The target is an RNA 2',3'-cyclic phosphodiesterase from a Deltaproteobacteria bacterium. Its site is built from strands and the loops beside them. There we find aromatic residues such as F46, F82 and W92, the arginines R3, R33, R89, R123 and R133, and an acidic loop residue, E121.

Here is the target sequence: MIRTFIAIKIPESYRQPIGELLNEFKATGAAVRWVKPESIHITLKFLGNIKEELVDEIAMKISESVGNRNSFELQAKGCGAFPSIKSPRVVWLGIHGQVDFLGELQADLEKRLVPLGFAPENRPFKAHLTLGRLKGNRGKAKLISMLREKRDFMLDPFQVKEVVLYRSDLKPTGAEYTALKVLPLGPE

And here is our starting design, a 66-residue minibinder with four helices: HFSEETLKAYDAIIEGMDGEQLEDFDMALNLGDGEDSPLLQKFLKNFDEKQQEVLTKFMNGFAEQF

Predicted structure:
Amino acid sequence: MIRTFIAIKIPESYRQPIGELLNEFKATGAAVRWVKPESIHITLKFLGNIKEELVDEIAMKISESVGNRNSFELQAKGCGAFPSIKSPRVVWLGIHGQVDFLGELQADLEKRLVPLGFAPENRPFKAHLTLGRLKGNRGKAKLISMLREKRDFMLDPFQVKEVVLYRSDLKPTGAEYTALKVLPLGPE
Amino acid sequence: HFSEETLKAYDAIIEGMDGEQLEDFDMALNLGDGEDSPLLQKFLKNFDEKQQEVLTKFMNGFAEQF
């Protein structure tokens, strides 16, 4: 049994500016479990624990969904916190761009995975990038100040050219993600 | 909108989670708004009824943010 999920990887061009953003947040001293830049992604579907024998069939369903779809544009835009910047528990970065197209892709993935035993979620998909989760109150005032400063943070738009099937392995340093399959979208 | 009492209850639940539960919760947050998620229900079975109510309220509120 392996833990798996389907996601969109952030582009390489995002690695450095997100890394710098996270370093500024870390400098607040806040008690937050920050996501490593290489692990930041847009989750499309969590599959949970699956038998390794299903990987190829899941990849085929993903390929059927994405192979007939053109690449499309997204943009990371708007840094915030839930429930609010004043009471932060989850720090996030918003996703804009062709989000309706992304929603249609996600809904199609849901449908195609039903025959493999993955029941569809009966709720709207809403894309975002989770940056971290608070685990204590240390440094919270400085974190709130930084969140306000970064409210209008944004990165250049990027093209979504592939969907990734990841495995997740828990380590003492946090979850490590390994790409099991990389499934390309069609040409622009 | 979250009361201080709800946020305090949430913080206590998070503090008690192990690494697998924290990752499962992170993934549940990414699933968005929903009442009848099979993966969400599987995750929630690890918690008592009061804890489930708090976590469900938090996840639904998070989904509404976007």

All the structures and binding outcomes we discuss are model predictions, and experiments could show something different. Each trial changes the best binder so far, which we call the template, and is compared with it.

## Trial 1: L7F and Q65S

In the binder's first helix, L7 rests on the target's P83 and R89. In its fourth, Q65 lies against the target's F82 and W92. Following L7F and Q65S, this binder is predicted to bind less tightly.

F7 keeps the leucine's partners and adds the target's S87, but S65 hardly reaches the aromatic rings, and the binder's F58 leaves R89. Serine may be too short, or phenylalanine may crowd its neighbour. We cannot separate the two.

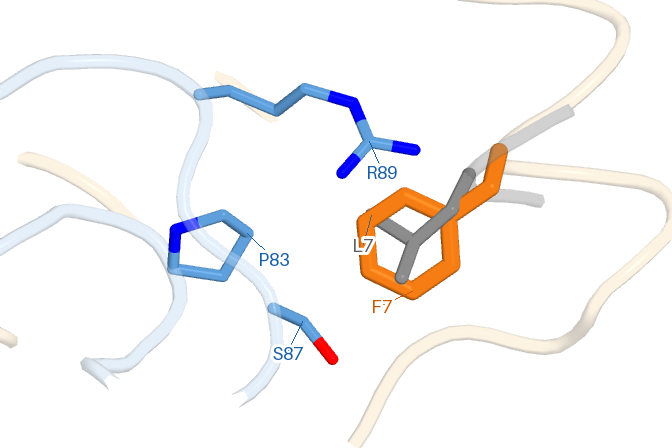
L7F beside the target's P83, S87 and R89, with the old side chain gray, the new one orange and target residues blue. In every panel, a dashed line is a polar contact in that particular model; a bond that most other predictions lack is treated as absent in the text.

## Trial 2: L22M and F58Y

The binder's L22, in helix 2, only grazes the target's R33 and R133, while F58, in helix 4, sits against the target's F82, P83 and R89. The predicted binding call for L22M with F58Y is a loss.

M22 now leans on R133, and Y58 keeps the same partners, so these contacts don't explain the result. Tyrosine's hydroxyl could be awkward in a largely nonpolar patch, but either change may be responsible.

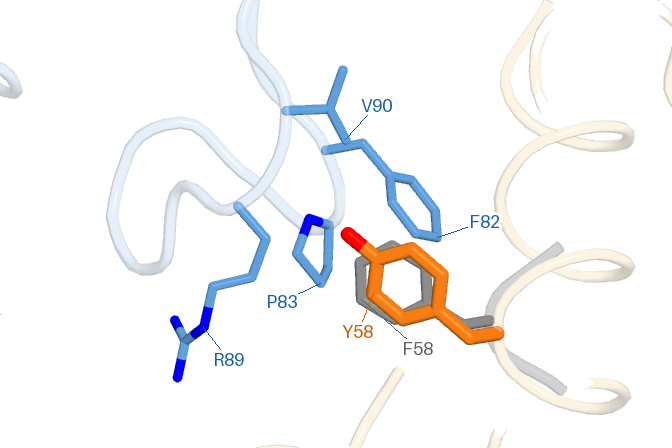
F58Y with the target's F82, P83, R89 and V90.

## Trial 3: L22I and Q65R

We return to L22, at the fringe of the target's R33 and R133, and Q65, on the target's F82 and W92. The variant with L22I and Q65R is predicted to be roughly affinity-preserving, and we keep the template.

I22 stays peripheral, and R65 still lies on both rings, plausibly because arginine, like glutamine, has a long stem. The binder's Y10 and G32 lose hydrogen bonds to the target's R133 and R123, while its D36 meets the target's N122, with little net effect.

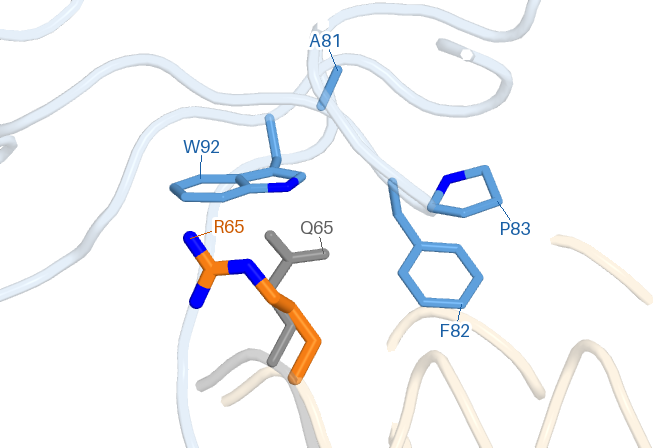
Q65R with the target's A81, F82, P83 and W92.

## Trial 4: D11Q

D11, in the binder's first helix, forms a salt bridge with the target's R89. According to the prediction, the D11Q variant binds worse than the template.

Q11 turns to hydrogen-bond with the backbone of the target's L134 and rest on K135. Elsewhere, the binder's D26 loses its salt bridge to the target's R33, and Y10 its hydrogen bond to R133. A neutral amide apparently cannot make up for the charge pair.

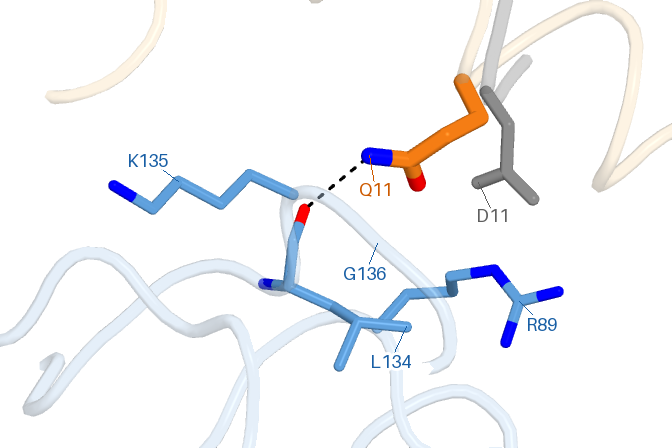
D11Q with the target's R89, L134, K135 and G136.

## Trial 5: F58Q

Now we change only the binder's F58, the ring that meets the target's F82, P83 and R89. With F58Q applied, binding is predicted to be greatly reduced.

Q58 holds on to F82 alone. This patch probably needs a broad nonpolar face, which a flexible, polar glutamine cannot supply.

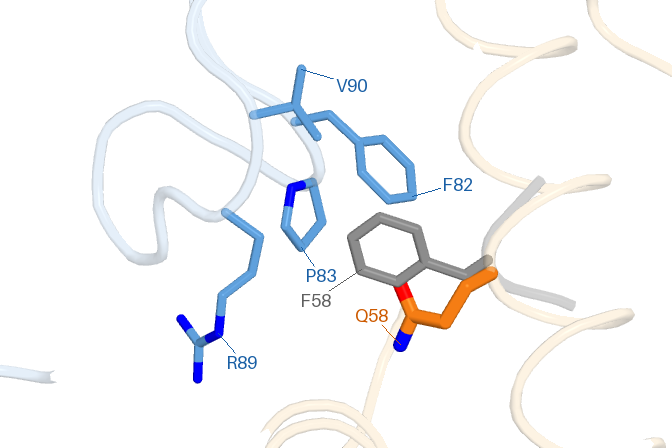
F58Q with the target's F82, P83, R89 and V90.

## Trial 6: G32A and L39P

The backbone of the binder's loop residue G32 hydrogen-bonds to the target's R123, and L39, in helix 3, touches the target's F46. Following G32A and L39P, this binder is expected to bind about as tightly as the template, which stays.

A32 trades the hydrogen bond for packing against R123, and P39 meets both F46 and the target's G48. Proline often disrupts helices, but here it may be tolerated because it preserves a nonpolar contact.

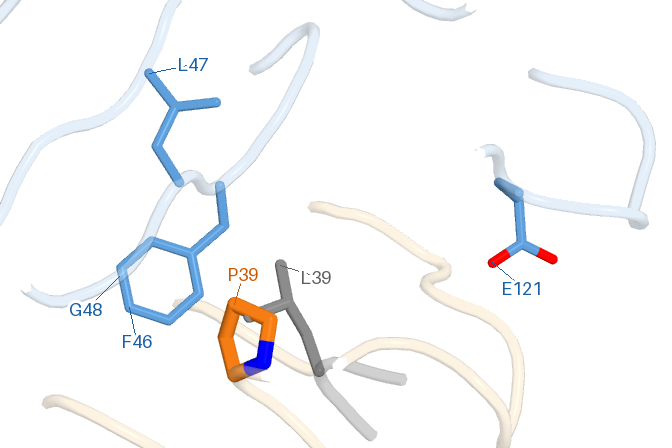
L39P with the target's F46, L47, G48 and E121.

## Trial 7: L39H and F58Y

Again we take the binder's L39, on the target's F46, this time with F58, on the target's F82, P83 and R89. The computed binding call for L39H with F58Y is a loss.

The more polar H39 all but leaves F46, while Y58 retains its partners. Both tyrosine variants have now fallen behind, which casts suspicion on the hydroxyl, although neither tests it alone.

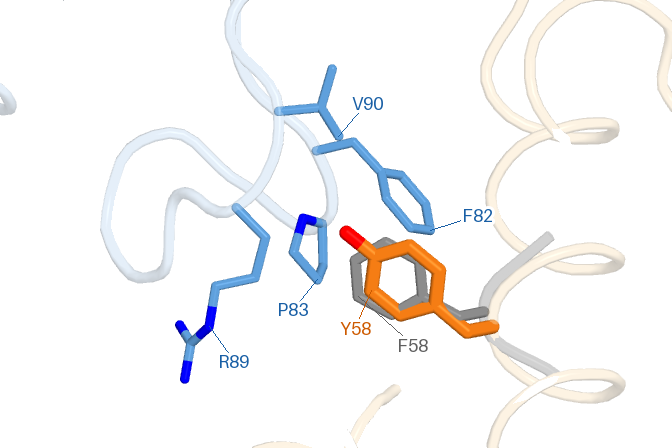
F58Y among the target's F82, P83, R89 and V90.

## Trial 8: D11N

Here the binder's D11, paired with the target's R89, becomes an amide of nearly the same shape. Variant D11N is predicted to be affinity-lowering.

N11 still touches R89 and hydrogen-bonds to it, but the salt bridge is gone. As with glutamine, the binder's D26 also loses R33, and Y10 its bond to R133. Taken together, the two amides suggest that the negative charge itself matters.

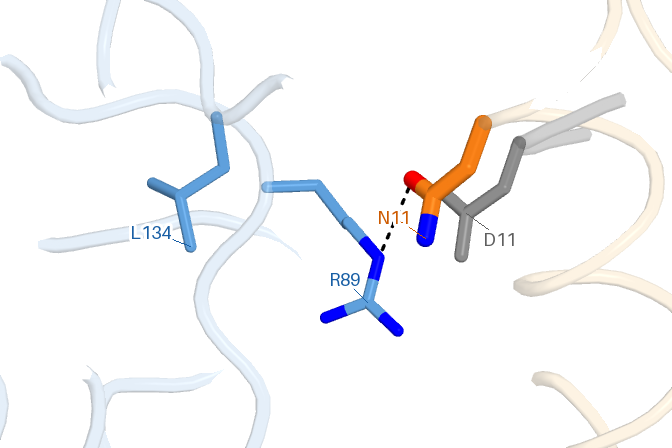
D11N with the target's R89 and L134.

## Trial 9: L40F

L40, in the binder's third helix, has no lasting contact with the target. According to the prediction, the L40F variant binds better, and it becomes our template.

F40 makes no lasting contact either, though the binder's nearby D36 now rests on the target's N122. The larger ring may settle the binder's own packing and help place that loop, but the contacts offer no direct explanation.

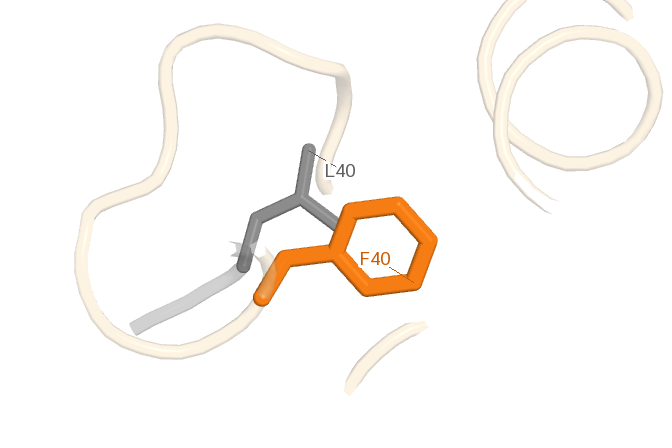
L40F, with no target residue close enough to be drawn.

## Trial 10: E4R and Q65E

E4, in the binder's first helix, has no stable target partner, while Q65 lies on the target's F82 and W92. With E4R and Q65E applied, binding is predicted to be enhanced, so both changes join L40F in the template.

R4 remains out of contact, and E65 keeps both rings. An extra acid could suit this arginine-rich site, yet arginine at 65 was tolerated in an earlier pair. The contacts leave the gain unexplained, and neither change can claim it alone.

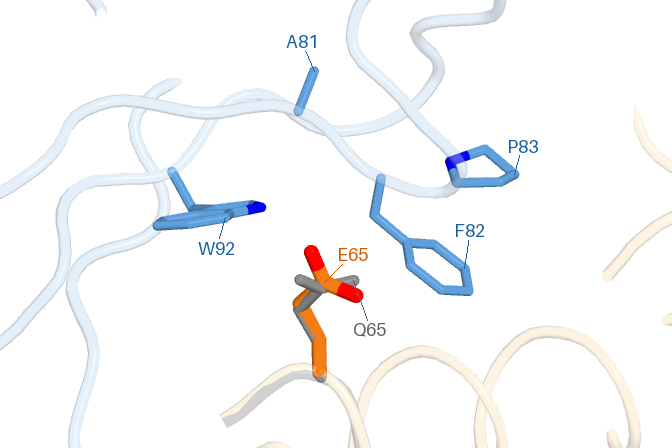
Q65E with the target's A81, F82, P83 and W92.

## Trial 11: D26Q

D26, in the binder's second helix, makes salt bridges with the target's R33 and R133. Following D26Q, this binder is predicted to bind far less tightly.

The variant cannot be placed on the target with confidence, so we have no reliable new contacts to read. The likely cause is the removal of a charge that holds both arginines at once.

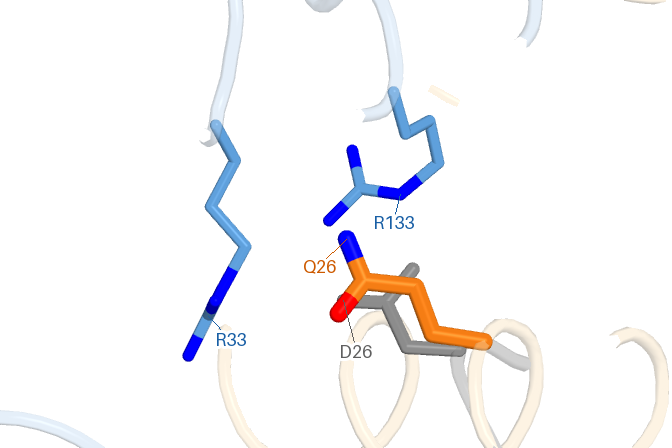
D26Q, with the variant laid onto the template's pose, beside the target's R33 and R133.

## Trial 12: D33L

The binder's loop residue D33 sits against the target's E121, acid beside acid, and its backbone hydrogen-bonds to the target's R123. The predicted binding call for D33L is a gain, and we carry it into the template.

L33 gives up that hydrogen bond but still rests on E121, and the binder's L31 regains a contact with the target's L44. Leucine probably helps by removing the repulsion while still fitting the space.

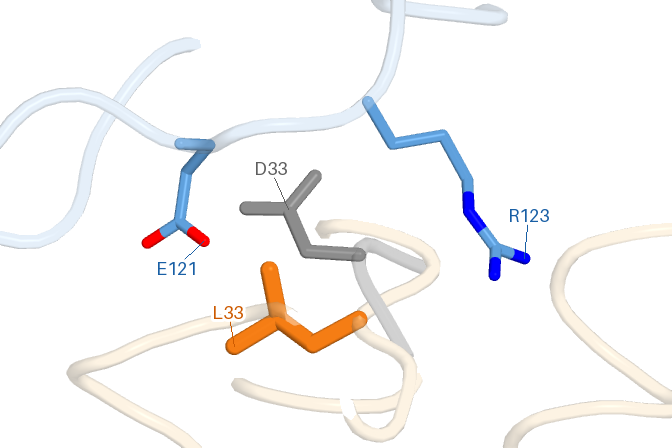
D33L with the target's E121 and R123.

## Trial 13: Y10G

Y10, in the binder's first helix, leans on the target's R89. Variant Y10G is computed to be affinity-lowering.

G10 has no lasting target contact, and a new salt bridge from the binder's E20 to the target's R3 does not compensate. We lose a ring against the arginine, and glycine may also loosen the helix that carries D11.

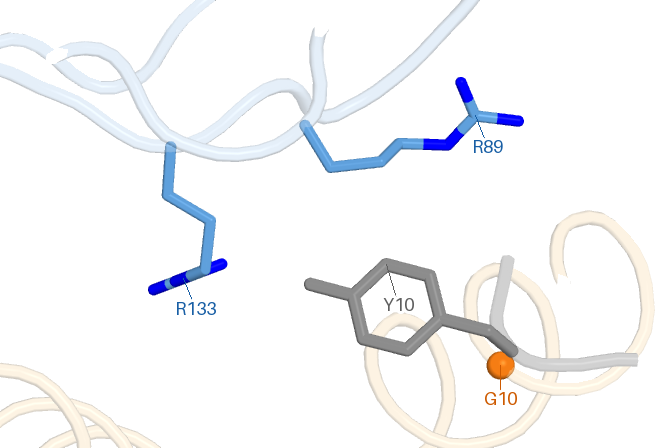
Y10G with the target's R89 and R133.

## Trial 14: S37H

S37, in the binder's loop before helix 3, hydrogen-bonds to the target's E121. According to the prediction, the S37H variant binds much worse than the template.

H37 touches E121 but bonds instead to the backbone of the target's A119. The binder's D36 loses its hold on the target's N122, and L29 its backbone bond to H128. Although other contacts appear, the bulkier ring seems to shift a loop that serine fits well.

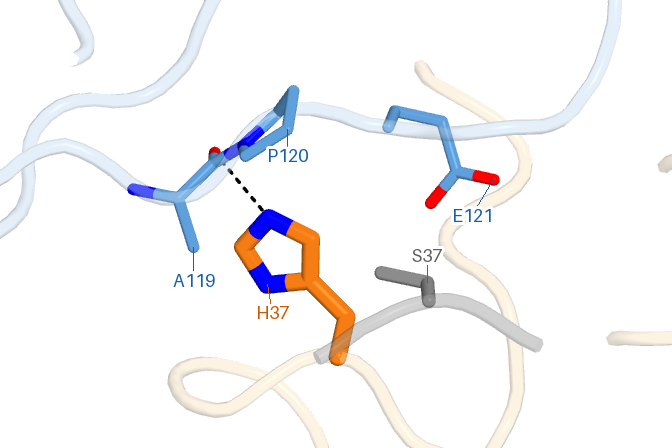
S37H with the target's A119, P120 and E121.

## Trial 15: L33Y and E65D

In the template, L33 rests on the target's E121, and E65 spans the target's F82 and W92. With L33Y and E65D applied, binding is expected to be sharply reduced.

Y33 still meets E121, but the shorter D65 loses W92, and the binder's E64 loses its salt bridge to the target's R123. This echoes the poor reach of serine at 65, though tyrosine's bulk at 33 could contribute too.

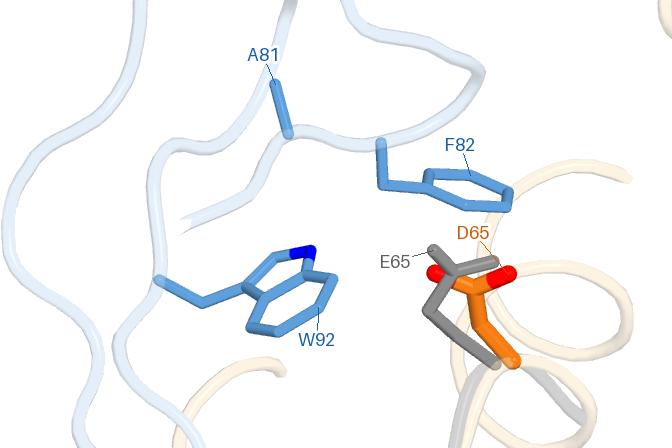
E65D with the target's A81, F82 and W92.

## Trial 16: E64P and F66K

E64, in the binder's fourth helix, pairs with the target's R123, and the terminal F66 nestles against the target's W92, K126 and H128. Following E64P and F66K, this binder is predicted to bind less tightly.

P64 makes a backbone hydrogen bond to R123 and touches K126, but K66 only brushes the target's R123 and P124, and the binder's E65 leaves F82 and W92. Proline may distort the helix end, and lysine seems a poor substitute for a ring beside K126. Either could account for the loss.

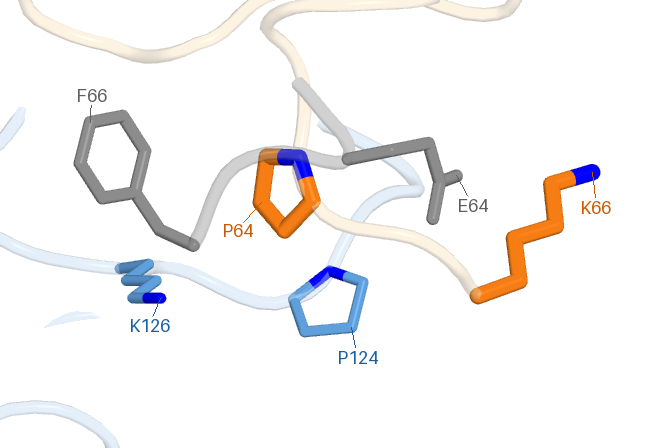
F66K and E64P, with the old binder laid onto the new pose, beside the target's P124 and K126.

## Trial 17: D24E

D24, in the binder's second helix, forms a salt bridge with the target's R3. The predicted binding call for D24E is essentially no change, and the template stays.

The longer E24 scarcely contacts R3. This bridge therefore seems less important than those at 11 and 26, although the charge is retained here.

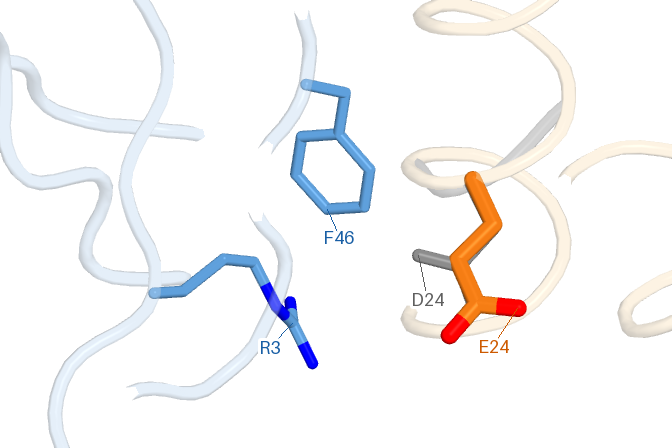
D24E with the target's R3 and F46.

## What the target wants

Our best design comes from trial 12 and carries E4R, D33L, L40F and Q65E. It is predicted to bind far better than the starting design, with a confidently modelled interface.

Here is its sequence: HFSRETLKAYDAIIEGMDGEQLEDFDMALNLGLGEDSPLFQKFLKNFDEKQQEVLTKFMNGFAEEF

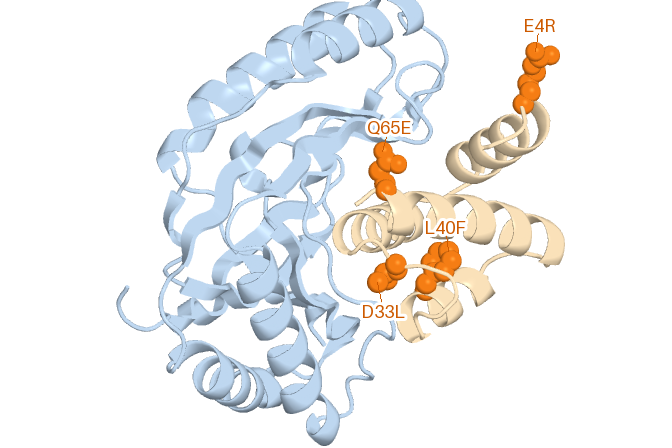
The whole final complex, with the target pale blue, the binder pale orange and side chains that differ from the start as orange spheres.

The predictions favor acids at binder positions 11, facing the target's R89, and 26, facing R33 and R133. They also favor rings: Y10 on the target's R89, and F58 on its F82, P83, R89 and V90. The binder's F62 and F66 extend that aromatic contact to the target's H128 and W92, while M27, L31 and L39 cover its F46, though none of these is tested alone.

Near the target's E121, the predictions favor leucine at binder position 33 and a small hydrogen-bonding serine at 37. Phenylalanine at 40 appears to help indirectly. Position 65 seems to need enough length to reach both F82 and W92, and the best design pairs glutamate there with arginine at 4.

What the predictions discourage is neutralizing D11 or D26, stripping the ring from 10 or 58, placing an acid at 33, or putting bulk at 37. On the weaker evidence of paired changes, they also argue against tyrosine at 58, short side chains at 65, and disturbing the binder's C-terminal end.